Scientist: The target is a FadR/GntR family transcriptional regulator from Burkholderiales, possibly just one domain of it. The site spans two helices and the loop between them, and the binder is an antibody Fv.

The target sequence is: MAFPRLHTPPTLTDTVAKQLLAEIDAGRVLPGEKLPTETRLAEQFGVSRTVIREAVSRLRQDGIVEARQGSGVFVTGQGGERALRIDAAELS

The starting design is: VH: DVKLQESGGGSVKLGGSLKLSCVVSGFTISDSDMSWVRQTPEKRLELVAVIESGDGKTYYPDNVKGRFTISRDNAENTLYLQMSSLKSEDTALYYCARLGFIQPVFGYWGQGTSVTVSS VL: DIQLTQSPASLAVSLGQRATISCRASQSLEYDGEYDLHWYQHKPGQPPKLLIKYADQLRSGVPARFSGSGSGTDFTLNIHPVEEEDTATYYCQHIYGYRVTFGGGTKLEIK

A model of the two together, with the target as the first chain:
Amino acid sequence: MAFPRLHTPPTLTDTVAKQLLAEIDAGRVLPGEKLPTETRLAEQFGVSRTVIREAVSRLRQDGIVEARQGSGVFVTGQGGERALRIDAAELS
Amino acid sequence: DVKLQESGGGSVKLGGSLKLSCVVSGFTISDSDMSWVRQTPEKRLELVAVIESGDGKTYYPDNVKGRFTISRDNAENTLYLQMSSLKSEDTALYYCARLGFIQPVFGYWGQGTSVTVSS
Amino acid sequence: DIQLTQSPASLAVSLGQRATISCRASQSLEYDGEYDLHWYQHKPGQPPKLLIKYADQLRSGVPARFSGSGSGTDFTLNIHPVEEEDTATYYCQHIYGYRVTFGGGTKLEIK
Repeated sequence: MAFPRLHTPPTLTDTVAKQLLAEIDAGRVLPGEKLPTETRLAEQFGVSRTVIREAVSRLRQDGIVEARQGSGVFVTGQGGERALRIDAAELS
Repeated sequence: DVKLQESGGGSVKLGGSLKLSCVVSGFTISDSDMSWVRQTPEKRLELVAVIESGDGKTYYPDNVKGRFTISRDNAENTLYLQMSSLKSEDTALYYCARLGFIQPVFGYWGQGTSVTVSS
Repeated sequence: DIQLTQSPASLAVSLGQRATISCRASQSLEYDGEYDLHWYQHKPGQPPKLLIKYADQLRSGVPARFSGSGSGTDFTLNIHPVEEEDTATYYCQHIYGYRVTFGGGTKLEIK
């Protein structure tokens, strides 16, 4: 290795995704329950709706949440437990 | 298996002081917004204090501000309510409760500890 | 400040029938297509229990015989069919910033 690997600082998307996962992991939003809307999350985190959409997309790709057309985004039945093990290794 | 267990309630005279404790298991207390909510003898529920996750910023409604102090001990995973200058209207059942951030609801509560303020 | 008025103050309902509890807000609770009105059950000798979030979102693990509805200023908690274990006081709740408002409660008894 000629050079040490540089640390990349967390993006806003990384930070939001990590905090959303922490909410689910802590049982503040339970499996089968709905996340707040993108508008509410954007206000609460002080970021754009685009940042929220990307953060939620990452959780969806990891199976932690699922979109239900016209109804919103929901925490999956086992998503918190599986996501906790995966994301503890990668995100926290 | 989230558990919140309050203690430290009892009888106290007007103008007295009392410190309530809430031992928490099943989550790290500093990672959540924590609160004290009381039920009056008239069965009304009202918030009395909040401590935010992380930096521990606190909030009090006007009727207890300056008299009540919420705090926590992260090493013992314990929430506190220091009450002073107690009034008869402070007689209530005091609950420790976790307040959500993205969904600000009280999802987890303890069993409560009773405080009686007498003349 | 928002005021929440519950009615009735108490009701008695026969086992297996429908209980209907109303909560009226002093102004609209709507934000972004949702309503910031939540319902709690408080059984004697037990802590309060969150039942319904945002007017109609049943908390995971709460029996399907509980439901919520309403919009704007008028909200309803329904219990159908009523079971013996539903004897409790029910509270609606709203929160804005650091201000938390609970309704006055509705006591449900099973005949």

Colleague: All structures and binding effects here are inferred by computation, not observed. Numbering runs sequentially along each chain, without an antibody scheme. The target's loop runs from G27 to T37, flanked by helical residues such as E23, A26, R40 and F45.

Scientist: If the starting design, our current lead, acquires light-chain Y31D in CDR-L1, which way would binding move?

Colleague: Sharply downward, the prediction says. Y31 rests against target R40 and hydrogen-bonds to E43, whereas the mutant has no reliable placement. Aspartate removes the ring and may be repelled by E43. Tyrosine stays.

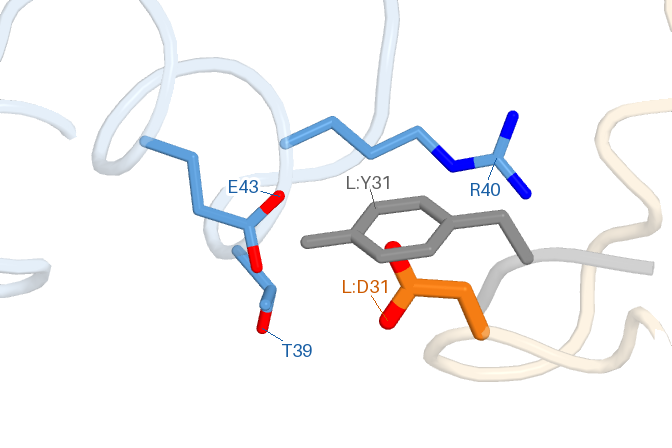
Light-chain Y31D beside target T39, R40 and E43, with the old side chain gray, the new one orange and target residues blue. Dashes in these pictures mark polar contacts in a single prediction; the description keeps to bonds found in a majority of the models.

Scientist: Would heavy-chain S32D, in CDR-H1, leave it binding any differently?

Colleague: Yes, more strongly in the model. Serine hydrogen-bonds to target R28; aspartate lies against that arginine and forms a salt bridge. The complementary charge probably explains the gain, and this becomes the current lead.

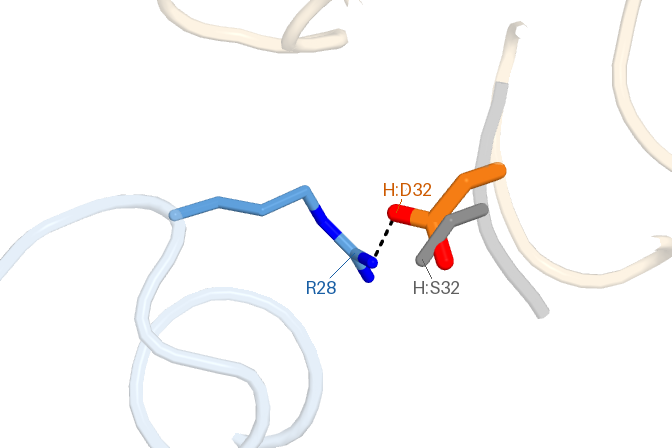
Heavy-chain S32D beside target R28.

Scientist: What's the binding outcome of light-chain Y96D, in CDR-L3?

Colleague: No meaningful shift is predicted. Neither residue keeps steady contact with the target, so the current lead stands.

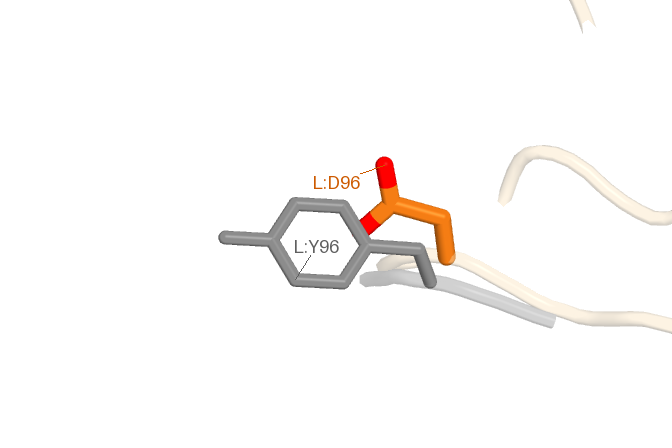
Light-chain Y96D, with no target residue close enough to draw.

Scientist: Suppose the current lead acquires heavy-chain G100W and Q103F in CDR-H3, plus light-chain S60Y in CDR-L2. Which way does binding go?

Colleague: Downward, by prediction, so none is kept. W100 leans on target R28, which glycine only grazes. F103 adds contact with L35 but loses glutamine's hydrogen bond to the K34 backbone. Y60 reaches L84 but gives up serine's bond to the P31 backbone. Heavy-chain R98 also loses its bond to target A26. Added bulk may not repay those losses, though no single mutation can be blamed.

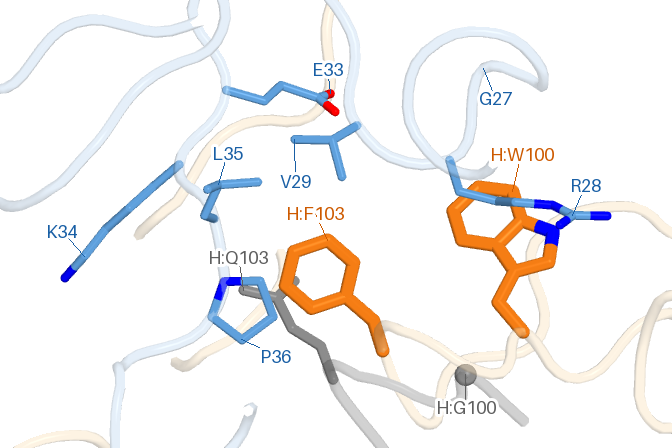
Heavy-chain Q103F and G100W beside target G27, R28, V29 and E33 through P36.

Scientist: Would heavy-chain Y108V with light-chain Y54T and S60T make a difference?

Colleague: Yes, modelled binding is weaker. In CDR-H3, V108 trades tyrosine's hydrogen bond to the target G27 backbone for contact with E90. T54 loses tyrosine's contact with R40, while T60 keeps serine's hydrogen bonds but no longer packs against E33. Shortening the tyrosines plausibly hurts, but the effects are entangled. All are dropped.

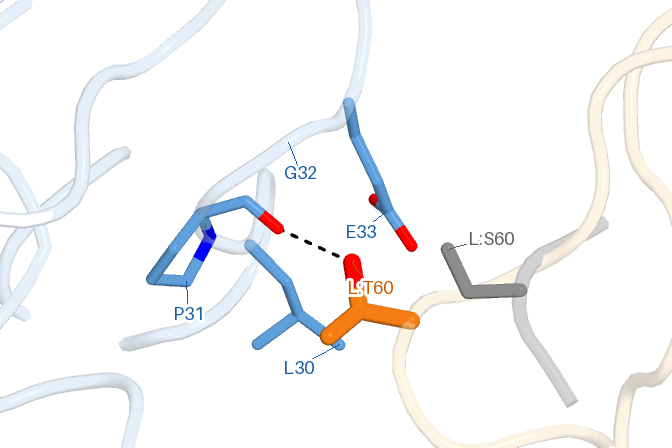
Light-chain S60T beside target L30, P31, G32 and E33.

Scientist: What comes of heavy-chain I102V and Q103Y with light-chain D32S?

Colleague: A large predicted reduction, with no dependable bound arrangement. In the current lead, CDR-H3's I102 nestles among target L20, V29, P36, L41 and F45, Q103 bonds to the K34 backbone, and CDR-L1's D32 bonds to T37 and T39. Valine may underfill that hydrophobic patch, but either polar substitution could also matter. None carries forward.

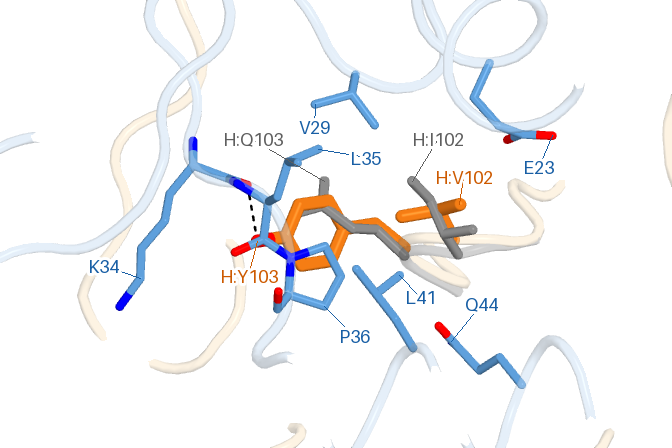
Heavy-chain I102V and Q103Y beside target E23, V29, K34, L35, P36, L41 and Q44.

Scientist: If it acquires heavy-chain D32E and F101Q with light-chain Y96D, where does binding head?

Colleague: Upward, the model suggests, making this the current lead. E32 preserves the salt bridge to target R28. In CDR-H3, F101 lies against E23, Q44 and F45, whereas Q101 contacts R28, and heavy-chain D31 regains a backbone hydrogen bond to that arginine. D96 still makes no steady contact and is neutral alone, so the heavy-chain pair seems the likelier source.

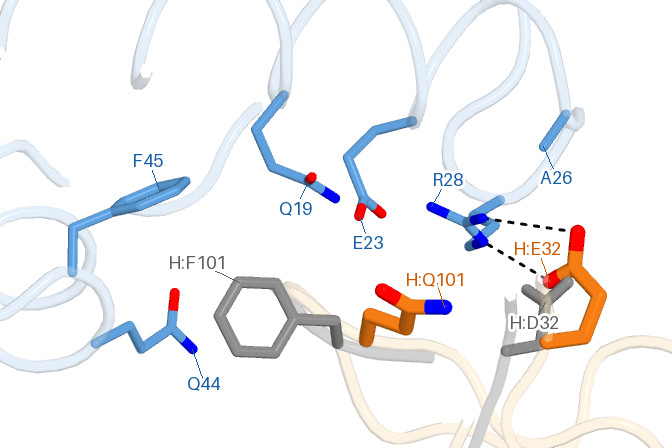
Heavy-chain F101Q and D32E beside target Q19, E23, A26, R28, Q44 and F45.

Scientist: Would light-chain D32N, D36G and K53R change how it binds?

Colleague: Yes, it is predicted to bind far more weakly, with no trustworthy pose. Beforehand, D32 bonds to target T37 and T39, CDR-L1's D36 forms a salt bridge with R40, and framework K53 pairs with E33. Removing acids near R40 could be costly, though this round cannot separate the mutations. We discard them.

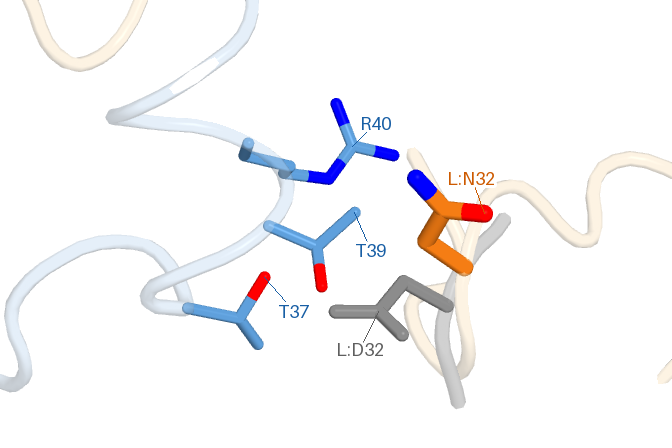
Light-chain D32N, laid onto the earlier design's pose, beside target T37, T39 and R40.

Scientist: What's the outcome of heavy-chain G107D, in CDR-H3?

Colleague: A steep reduction in computed binding. Glycine has no steady target contact, and aspartate merely brushes G27 and R28. Meanwhile heavy-chain Y108 loses its bond to target G27, and I102 its contact with V29. A side chain here may distort the binder's loop, so glycine stays.

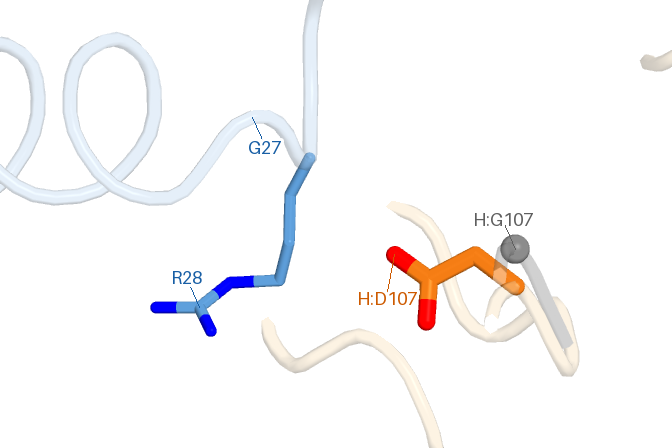
Heavy-chain G107D beside target G27 and R28.

Scientist: Given heavy-chain D33H, in CDR-H1, which direction would binding take?

Colleague: Upward, according to the prediction, and it becomes the current lead. Neither residue steadily touches the target, so the contacts don't explain the gain.

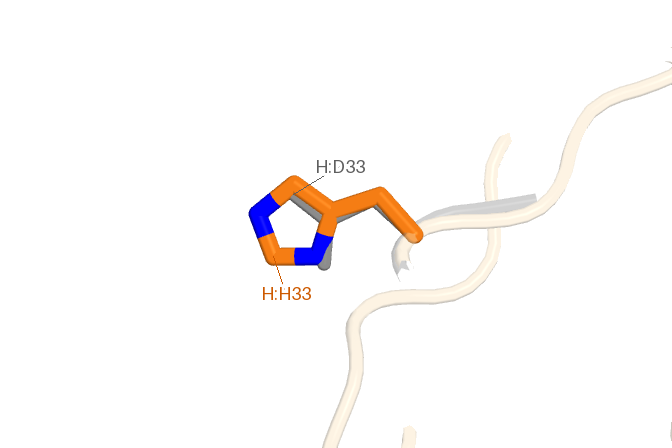
Heavy-chain D33H, with no target residue near enough to show.

Scientist: Would heavy-chain E32A leave it binding differently?

Colleague: Yes, much more weakly in the model, which finds no convincing pose. Alanine can supply neither glutamate's salt bridge to target R28 nor the original serine's hydrogen bond, suggesting that this position needs a polar partner for the arginine. E32 stays.

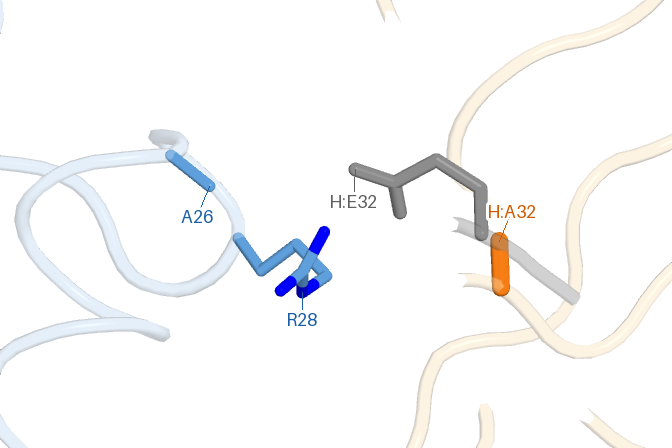
Heavy-chain E32A beside target A26 and R28.

Scientist: What's the binding outcome of heavy-chain R98S, at the base of CDR-H3?

Colleague: A large predicted reduction, so arginine remains. It hydrogen-bonds to the target A26 backbone, while serine makes no steady contact. Heavy-chain D31 and Y108 also lose their bonds to target R28 and G27, so the long side chain may organize its surroundings.

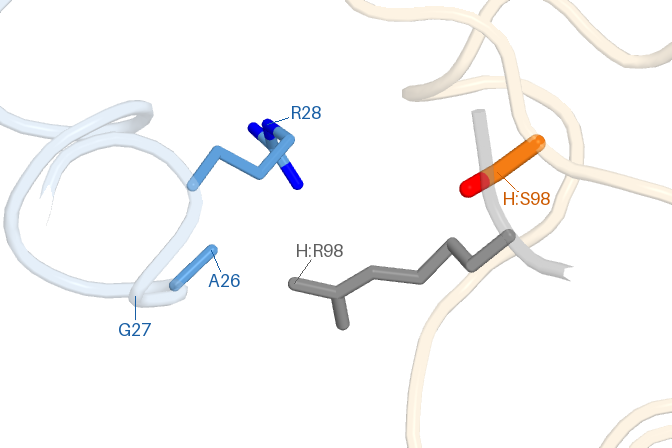
Heavy-chain R98S beside target A26, G27 and R28.

Scientist: If the current lead acquires light-chain E34R, in CDR-L1, how would binding move?

Colleague: Far downward, we predict, with no reliable docking. Glutamate rests on target T37 and forms salt bridges with K34 and R40. Reversing its charge probably turns attraction into repulsion. E34 is retained.

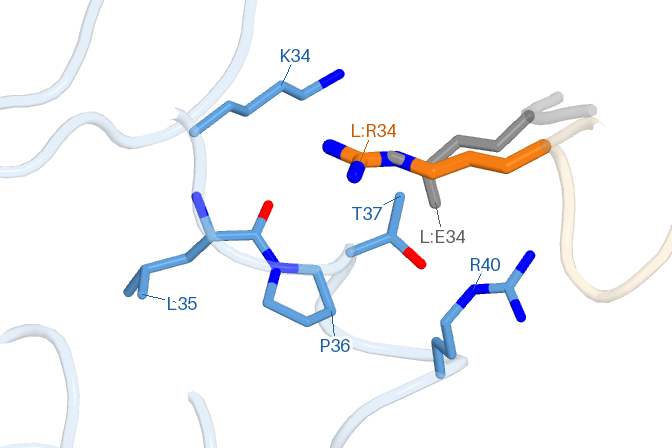
Light-chain E34R, laid onto the earlier design's pose, beside target K34, L35, P36, T37 and R40.

Scientist: Would heavy-chain D31N, in CDR-H1, bind any differently?

Colleague: No, essentially no differently in the model. Both residues bond to target R28 through their own backbone, which presumably makes the side-chain charge dispensable. The current lead keeps D31.

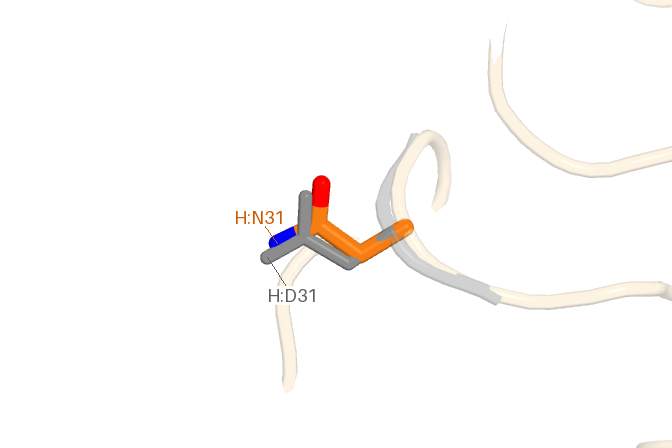
Heavy-chain D31N, with no target residue close enough to draw.

Scientist: What results from heavy-chain R98Q and Q103K with light-chain S60T?

Colleague: A large reduction is computed, and all are rejected. Q98 loses the bond to target A26 and only skims R28. K103 preserves glutamine's contacts with K34 and P36, while T60 retains L30 but loses the bonds to P31 and E33. The resemblance to R98S makes position 98 a suspect, without isolating it.

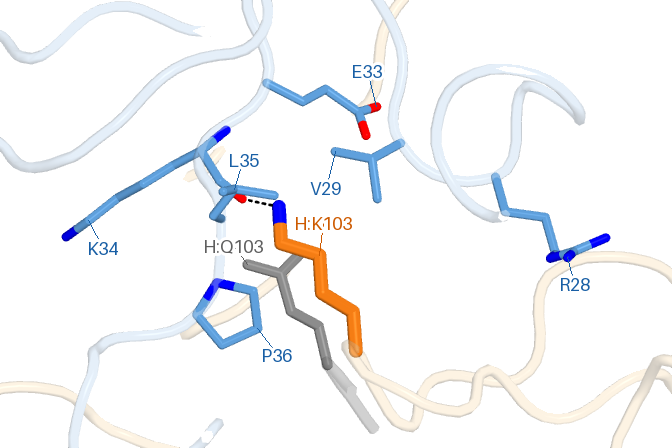
Heavy-chain Q103K beside target R28, V29 and E33 through P36.

Scientist: With heavy-chain E32W, which way would binding go?

Colleague: Steeply downward, by prediction, so glutamate stays. Tryptophan lies against target R28 but forms no salt bridge, and heavy-chain R98 loses its bond to A26. The ring apparently cannot replace a compact polar partner and may crowd its neighbours.

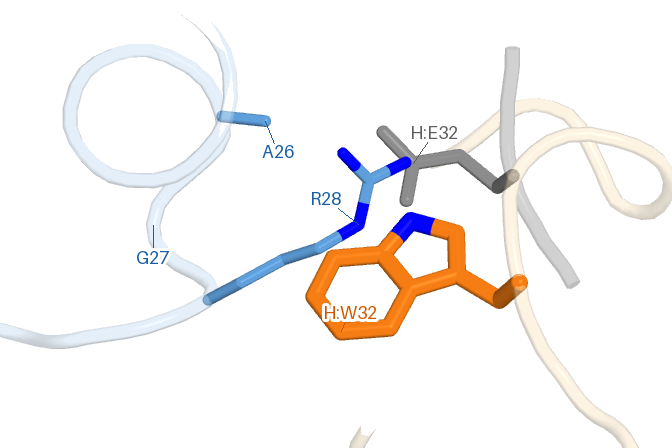
Heavy-chain E32W beside target A26, G27 and R28.

Scientist: Would heavy-chain R98H alter binding?

Colleague: Yes, it is expected to be much weaker. Histidine touches and hydrogen-bonds to target R28 instead of the A26 backbone, while heavy-chain D31 and Q101 lose their hold on R28. Like serine and glutamine, it seems to lack arginine's reach. R98 is kept.

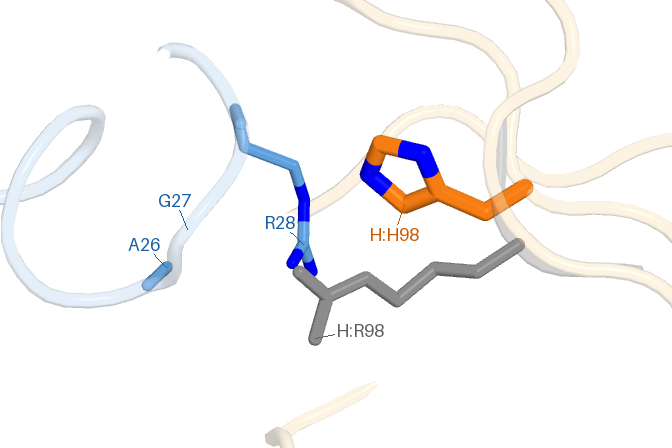
Heavy-chain R98H beside target A26, G27 and R28.

Scientist: What's the binding outcome of light-chain S60A?

Colleague: No meaningful predicted shift. Alanine loses the hydrogen bond to target P31 but still sits against L30 and E33, keeping its backbone bond to E33. The hydroxyl appears optional, and the current lead is unchanged.

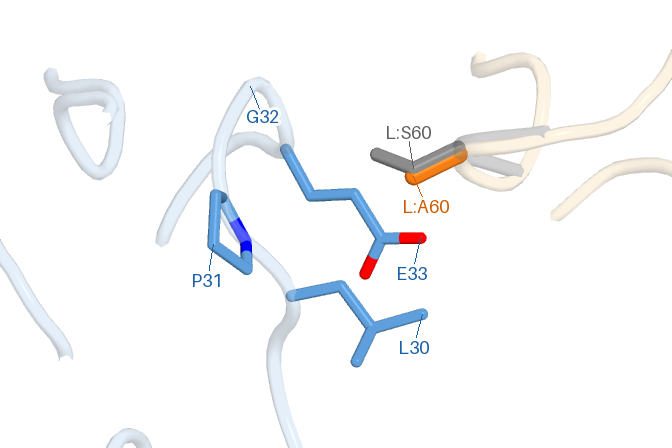
Light-chain S60A beside target L30, P31, G32 and E33.

Scientist: Which design comes out best overall?

Colleague: The one carrying heavy-chain S32E, D33H and F101Q with light-chain Y96D. It is predicted to bind far better than the start, with a confidently modelled interface.

Its sequence is: VH: DVKLQESGGGSVKLGGSLKLSCVVSGFTISDEHMSWVRQTPEKRLELVAVIESGDGKTYYPDNVKGRFTISRDNAENTLYLQMSSLKSEDTALYYCARLGQIQPVFGYWGQGTSVTVSS VL: DIQLTQSPASLAVSLGQRATISCRASQSLEYDGEYDLHWYQHKPGQPPKLLIKYADQLRSGVPARFSGSGSGTDFTLNIHPVEEEDTATYYCQHIDGYRVTFGGGTKLEIK

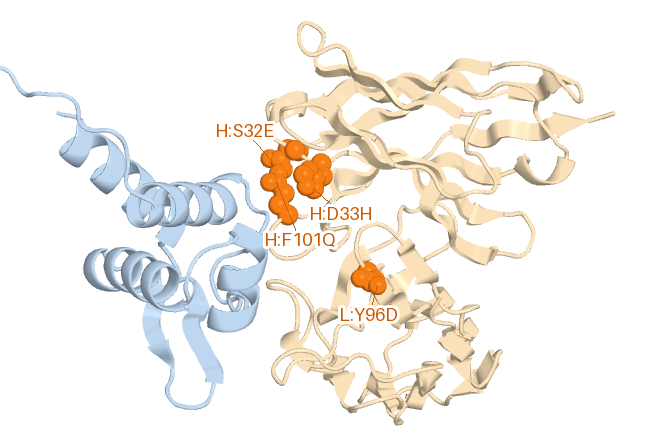
The whole final complex, with the target pale blue, the binder pale orange and side chains that differ from the start as orange spheres.

Scientist: So what does this target want from a binder?

Colleague: The predictions favor an acid at heavy-chain 32 facing target R28, arginine at heavy-chain 98 reaching the A26 backbone, and glycine at heavy-chain 107. They also favor histidine over aspartate at heavy-chain 33, for unclear reasons. On the light chain, they favor Y31 against target R40 and E43, and an acidic E34 between target K34 and R40.

Support is less direct for heavy-chain I102 in the hydrophobic patch, the polar contacts of heavy-chain Q103 and Y108, Q101 beside target R28, and light-chain D32, D36 and K53, since these change only in groups. Heavy-chain 31 and light-chain 60 and 96 tolerate the single substitutions tried. The predictions argue against placing positive charge between target K34 and R40, shortening heavy-chain R98, or trading polar contacts with the target's loop for aromatic bulk.